Tuning a minibinder against dUTP diphosphatase

The starting design is a 92-residue minibinder that rests its first and third helices against dUTP diphosphatase from Desulfovibrionales. Every structure here is a computed model, and every binding outcome is a prediction drawn from those models, not a measurement.

Target sequence: MRKIDVNVKFLHEVWKENTLEYATPHSAGLDLRACIDEEDLEISPGERATIPAGIAIEVCDPSMAGYIFSRSGLGTKEGLTVSQGVGVIDPDYRGEIKVSLLNTSNEVRKIQRGQRIAQLVFMPIFQGIINPVEELGSTDRGVGGFGSTGKL

Starting design: MEALLKFLSEFRDGQIVAYNYYKKKVEANRDKFSEETLAQLEGLLEKFEAVLDRMKEVGDSGPKDVAAFEKDIIRFIQLHINIQLDLEELLN

Predicted starting complex, target first:
């Protein structure tokens, strides 16, 4: 597995009692934890909560970015998922990482202080060089999208 | 490779939860949308489902190499972000 240097600034006491680490040698994501000052936080059905993760990061490779993903257990069992699917941490963002969770269930859900709430994964990014044109080249797909060649 | 396959499976599971939420939200509020907006929402839900199906196919067939698999995952991330942003815009 490829590795990159990531500088981490810890901002909350939760990280004195917990280690930011991969669960196994083959884990793709780091578990982010709820760094709230209360014992817990409630999220009503259909509502969102923005939860501080108590860290700020610097990815020491400019071609890489941090991404925030839902934990499957939290999603499938409790219906809590990262709002808008994936959180993107811009490479120049140095503020505290915050996780927005949407409660998709019909019940009030609780997040406890120190609870694992999301995963942080590092992946390549690309900036596009924008070249305006009057016409696009032809392809076998033509102007087709996901639905034109099948269900993707 | 094992880590990326586990990640893809977990990623897909989370997106299934989101898909079911948006599908229910569109159905519960059908009478609040114009025919044009409803067609756009239904089109986005179809795209969402197709991306979920493709993620399963990629996971089940196994990737040929790590670079190809990482490219597929990055594309899935972009698709899910764009679809859900569009859904949120139309629903709010």

On helix 1, binder F7 and F11 meet a hydrophobic surface around target F69, while binder E10 hydrogen-bonds to target Q119. On helix 3, binder I73, I74, I77 and I81 together cover target Y67, F69, V86, M123 and P124, and binder E88 forms a salt bridge with target R48. Each candidate edits the binder and is compared with the working design, the best version up to that point.

1. Q: True or false: F7L changes binding to the target very little. A: False; predicted binding improves greatly. On helix 1, the phenylalanine touches target A28, F69, V121 and M123, and leucine keeps all but M123. Elsewhere, binder E2 gains a hydrogen bond to target H26 and binder V17 reaches target T81, while binder I81 leaves target V86. A smaller, more flexible hydrophobic side chain may let the helix settle better. F7L enters the working design.

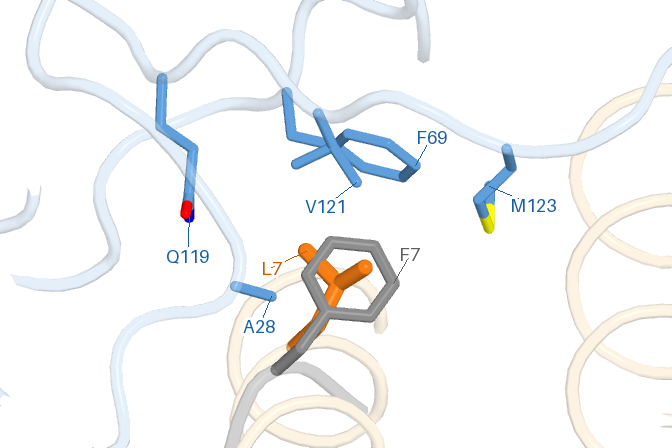
F7L, with the old side chain in gray, the new one in orange, and target A28, F69, Q119, V121 and M123 in blue. Dashes in these pictures mark polar contacts in a single prediction; some don't hold up in repeat predictions, and the text doesn't count them.

2. Q: Could you help me check whether Y22P+F76L makes a better binder than the working design? A: No, it is predicted to be a far poorer one. Beforehand, binder Y22 on helix 1 only grazes target R48 and L102, and binder F76 on helix 3 has no lasting contact. The edited binder cannot be placed reliably on the target, so its contacts are unknown. Proline tends to disrupt helices, but this pair alone cannot assign blame. Both edits are dropped.

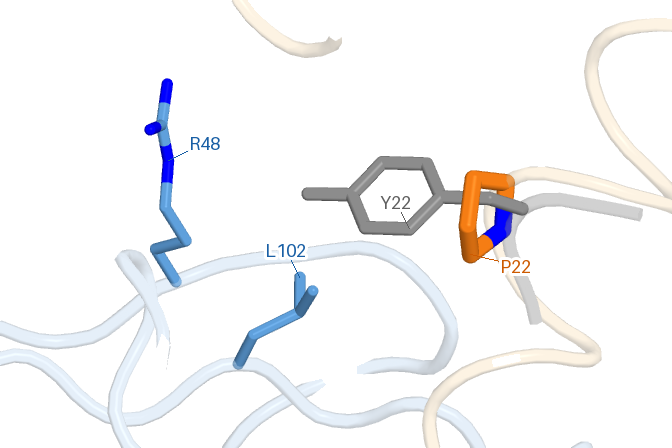
Y22P, shown with target R48 and L102.

3. Q: Could F76L alone weaken the interaction? A: Yes, it is predicted to weaken it greatly. Neither side chain holds a contact with the target, yet the interface shifts. Binder E2 and A3 lose target H26, and binder E10 loses its hydrogen bond to target Q119, although binder Q15 gains one to target T81. The ring may support the binder's own packing and so position its helices. The working design keeps F76.

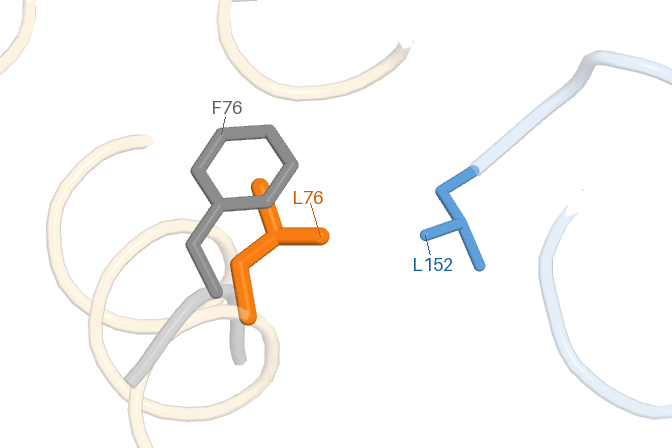
F76L, shown with target L152.

4. Q: Give me a call on R75N+I77L: keep, cut, or indifferent? A: Cut; modelled binding worsens sharply. On helix 3, position 75 makes no stable contact either way, and leucine at 77 meets target Y67, F69 and V86 just as isoleucine does. Elsewhere, binder E2 and A3 lose target H26, and target V86 trades binder F11 for I81. Altered branching or asparagine's weaker helix preference could be responsible, but the edits are not separated.

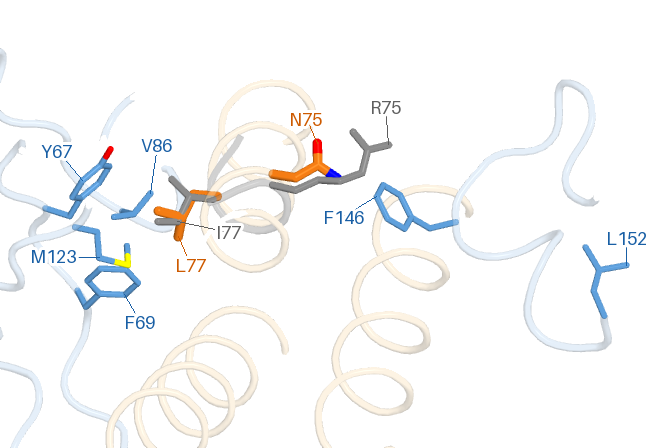
R75N+I77L, shown with target Y67, F69, V86, M123, F146 and L152.

5. Q: Could you check whether E2P gives the target a stronger partner? A: No, an equivalent one is predicted. Binder E2 hydrogen-bonds to target H26, whereas proline makes no persistent contact, and binder V17 picks up target G75. The hydrogen bond appears dispensable, and proline is often tolerated at the very start of a helix, as it is placed here. The working design is unchanged.

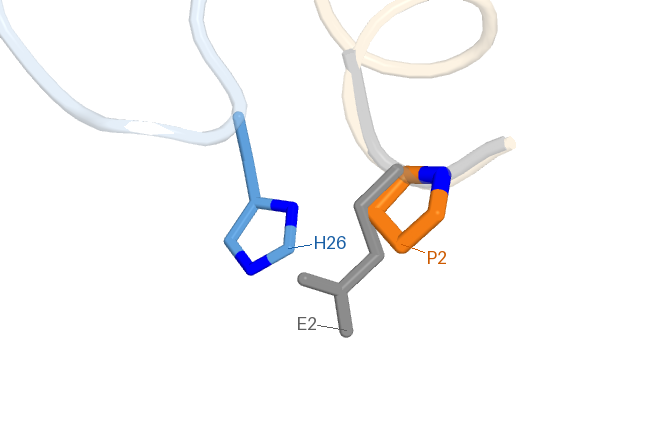
E2P, shown with target H26.

6. Q: Could A3Y+Q84I give the binder a tighter hold? A: Yes, a tighter hold is expected. Early in helix 1, alanine touches target H26 and A28, while tyrosine keeps A28 and exchanges H26 for target M1. On helix 3, binder position 84 lies against the target's own Q84 before and after. Both edits add nonpolar surface that could improve packing, though neither can take sole credit. Both join the working design.

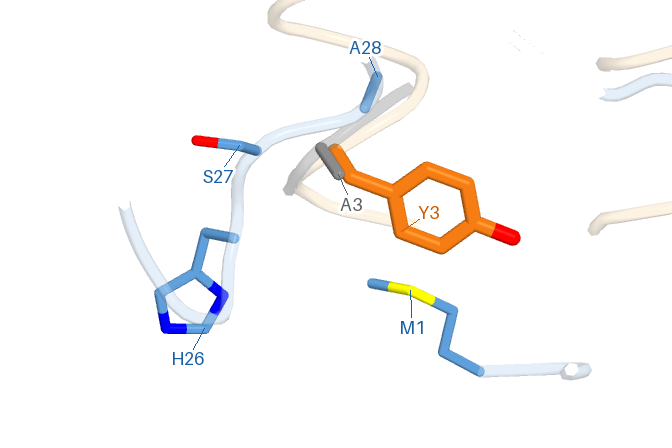
A3Y, shown with target M1, H26, S27 and A28.

7. Q: True or false: compared with the working design, G14N changes binding very little. A: False; computed binding improves. Glycine, midway along helix 1, only brushes target T81. Asparagine rests against target S70 and hydrogen-bonds to the backbone of target T76. A short amide seems well suited to this polar patch, and replacing glycine may also steady the helix. G14N is carried forward.

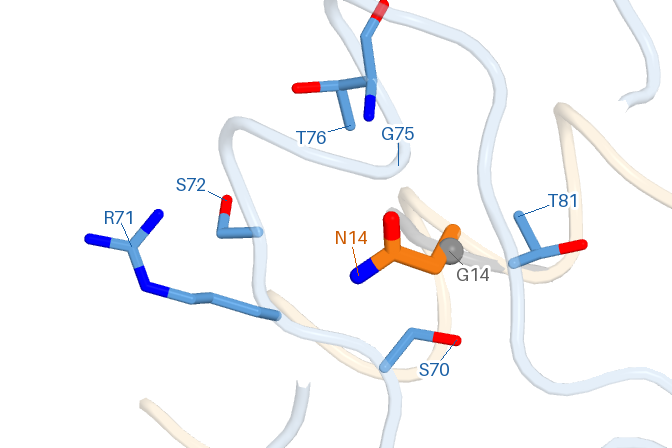
G14N, shown with target S70, R71, S72, G75, T76 and T81.

8. Q: I would welcome a second opinion: is the N14F version a better binder? A: No, it is predicted to be poorer. Phenylalanine spreads across target S70, R71, S72 and T76, but cannot make asparagine's hydrogen bond to the T76 backbone. Binder E10, E70 and I81 also lose their respective contacts with target S72, M123 and V86. A polar match apparently matters more here than coverage, and N14 stays.

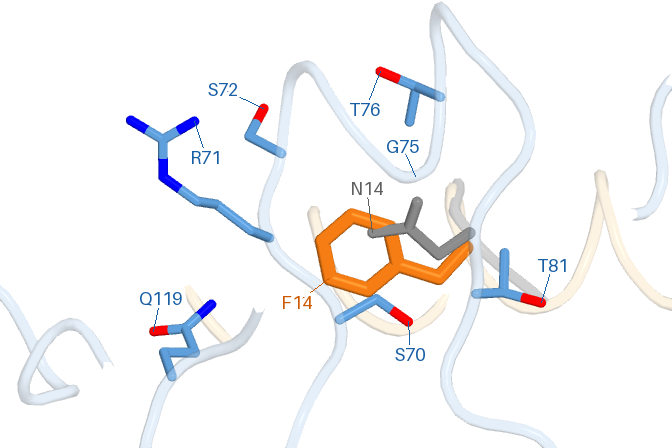
N14F, shown with target S70, R71, S72, G75, T76, T81 and Q119.

9. Q: Could E70W weaken the interaction with the target? A: Yes, the prediction is much weaker binding. On helix 3, glutamate and tryptophan both lie against target M123 and P124. With tryptophan present, however, binder I74 loses those same residues, and binder N14 loses its bond to the backbone of target T76. The bulky ring may crowd out its neighbour and shift the binder. E70 stays.

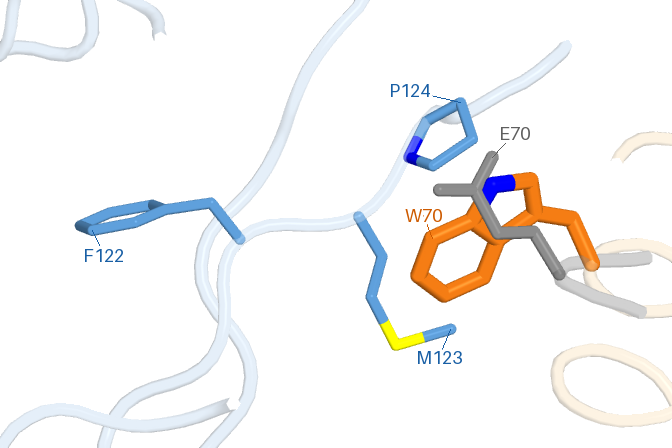
E70W, shown with target F122, M123 and P124.

10. Q: What is the call on Y3A+L7F: keep, cut, or indifferent? A: Cut; predicted binding becomes far worse. Both edits restore starting residues on helix 1. Alanine touches target H26 in place of M1 and A28, phenylalanine trades target V121 for M123, and binder E10 loses its hydrogen bond to target Q119. This agrees with the preference for leucine in candidate 1, although the share due to position 3 remains unknown.

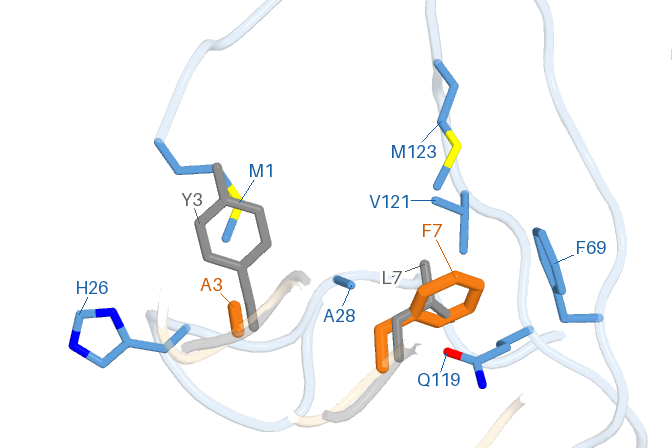
Y3A+L7F, shown with target M1, H26, A28, F69, Q119, V121 and M123.

11. Q: If you have time, could you check whether F11I gives the target a stronger partner? A: No, a much weaker one is predicted. Binder F11 on helix 1 spans target F69 and V86, while isoleucine reaches only F69. Binder N14 also loses its bond to target T76, and new contacts from binder L79 and L85 to target F146 and Q84 do not compensate. This hydrophobic patch seems to need the ring's reach, and F11 stays.

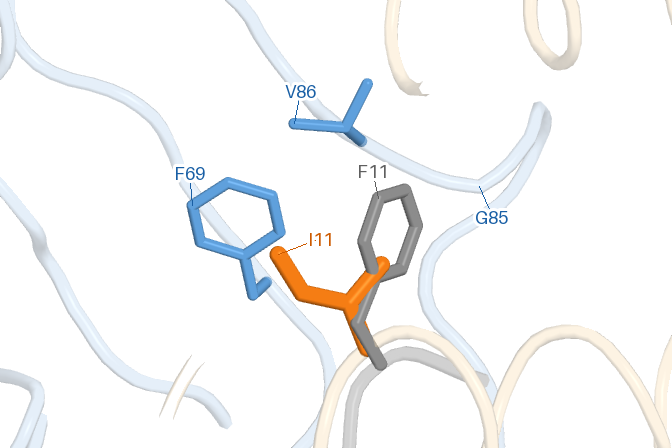
F11I, shown with target F69, G85 and V86.

12. Q: Could D13Q+I74L tighten the binder's hold? A: No, the modelled hold stays similar. On helix 1, aspartate skims target T76, and glutamine only skims target S72 and T76. On helix 3, leucine keeps isoleucine's contact with target M123 and swaps target P124 for Y67. That looks like an even exchange of hydrophobic contacts, though the edits could offset each other. Neither is adopted.

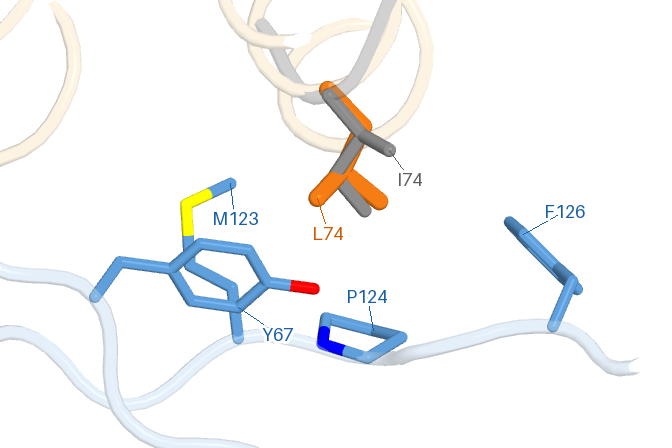
I74L, shown with target Y67, M123, P124 and F126.

13. Q: True or false: E10K+Q15K changes binding very little. A: False; predicted binding deteriorates greatly. On helix 1, binder K10 still touches target S72 but lacks glutamate's hydrogen bond to target Q119. Binder Q15 hardly reaches target G85, whereas lysine hydrogen-bonds to its backbone and to target T81. Meanwhile, binder N14 loses its bond to target T76, and binder V17 and I81 lose target T81 and V86. The new bonds may come at the expense of the wider fit, but neither edit is tested alone. Both are dropped.

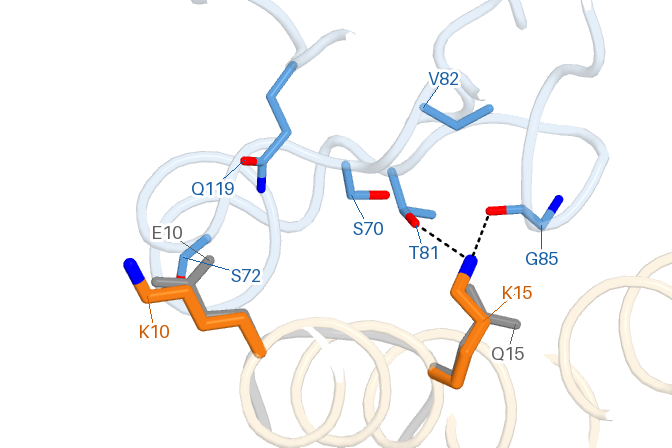
E10K+Q15K, shown with target S70, S72, T81, V82, G85 and Q119.

14. Q: Could you help me judge whether E70S+K71R makes a better binder? A: No, it is expected to be poorer. On helix 3, binder E70 leans on target M123 and P124, while serine scarcely reaches M123. Position 71 has no consistent contact as lysine or arginine. Lost packing at 70 is a plausible cause, though K71R may contribute. The working design is unchanged.

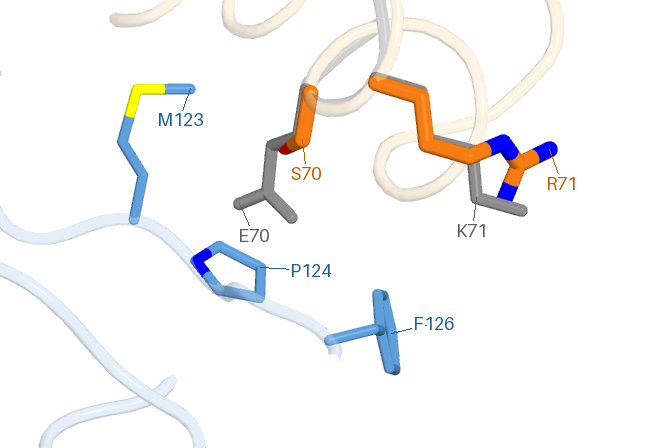
E70S+K71R, shown with target M123, P124 and F126.

15. Q: Could D13L weaken the interaction? A: Unlikely; predicted binding stays similar. Aspartate and leucine alike make only glancing contact with target T76, and a new contact between binder V51 and target F146 brings no clear gain. This helix 1 position seems too peripheral for its chemistry to matter much. D13 stays.

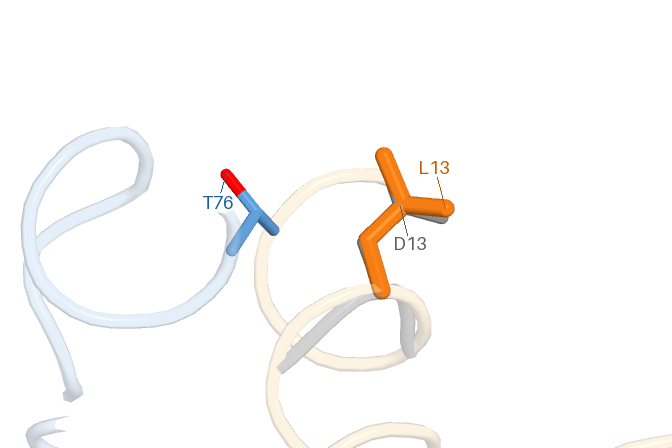
D13L, shown with target T76.

The best design overall is candidate 7, which carries A3Y+F7L+G14N+Q84I. It is predicted to bind far better than the start, and its interface is modelled with confidence.

Final design: MEYLLKLLSEFRDNQIVAYNYYKKKVEANRDKFSEETLAQLEGLLEKFEAVLDRMKEVGDSGPKDVAAFEKDIIRFIQLHINIILDLEELLN

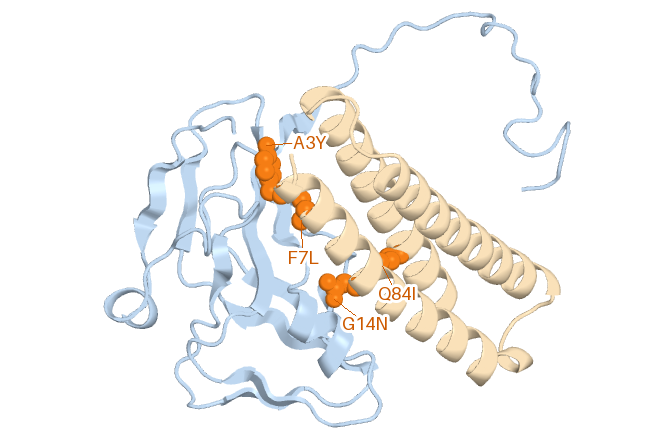
The final complex, with the target in pale blue, the binder in pale orange, and side chains that differ from the start as orange spheres.

For this target, the predictions favor well-fitted hydrophobic side chains around target F69, V86 and V121: leucine at binder position 7 and phenylalanine at 11, supported by I77 and I81. Binder I73 and I74 extend the packing to target M123. Binder Y3 and I84 are favored as a pair, while binder V17, Y21 and the salt-bridging E88 make contacts that no edit tests directly.

At the polar patch, the predictions favor binder N14 bonding to the backbone of target T76, with binder E10 retained beside target Q119. They also favor keeping glutamate at binder position 70 and phenylalanine at 76, even though the latter has no lasting target contact. They argue against aromatic bulk at binder positions 7, 14 and 70, against shrinking F11 or F76, and against the pairs E10K+Q15K, R75N+I77L and E70S+K71R. The edits tried at binder positions 2 and 13 make little predicted difference.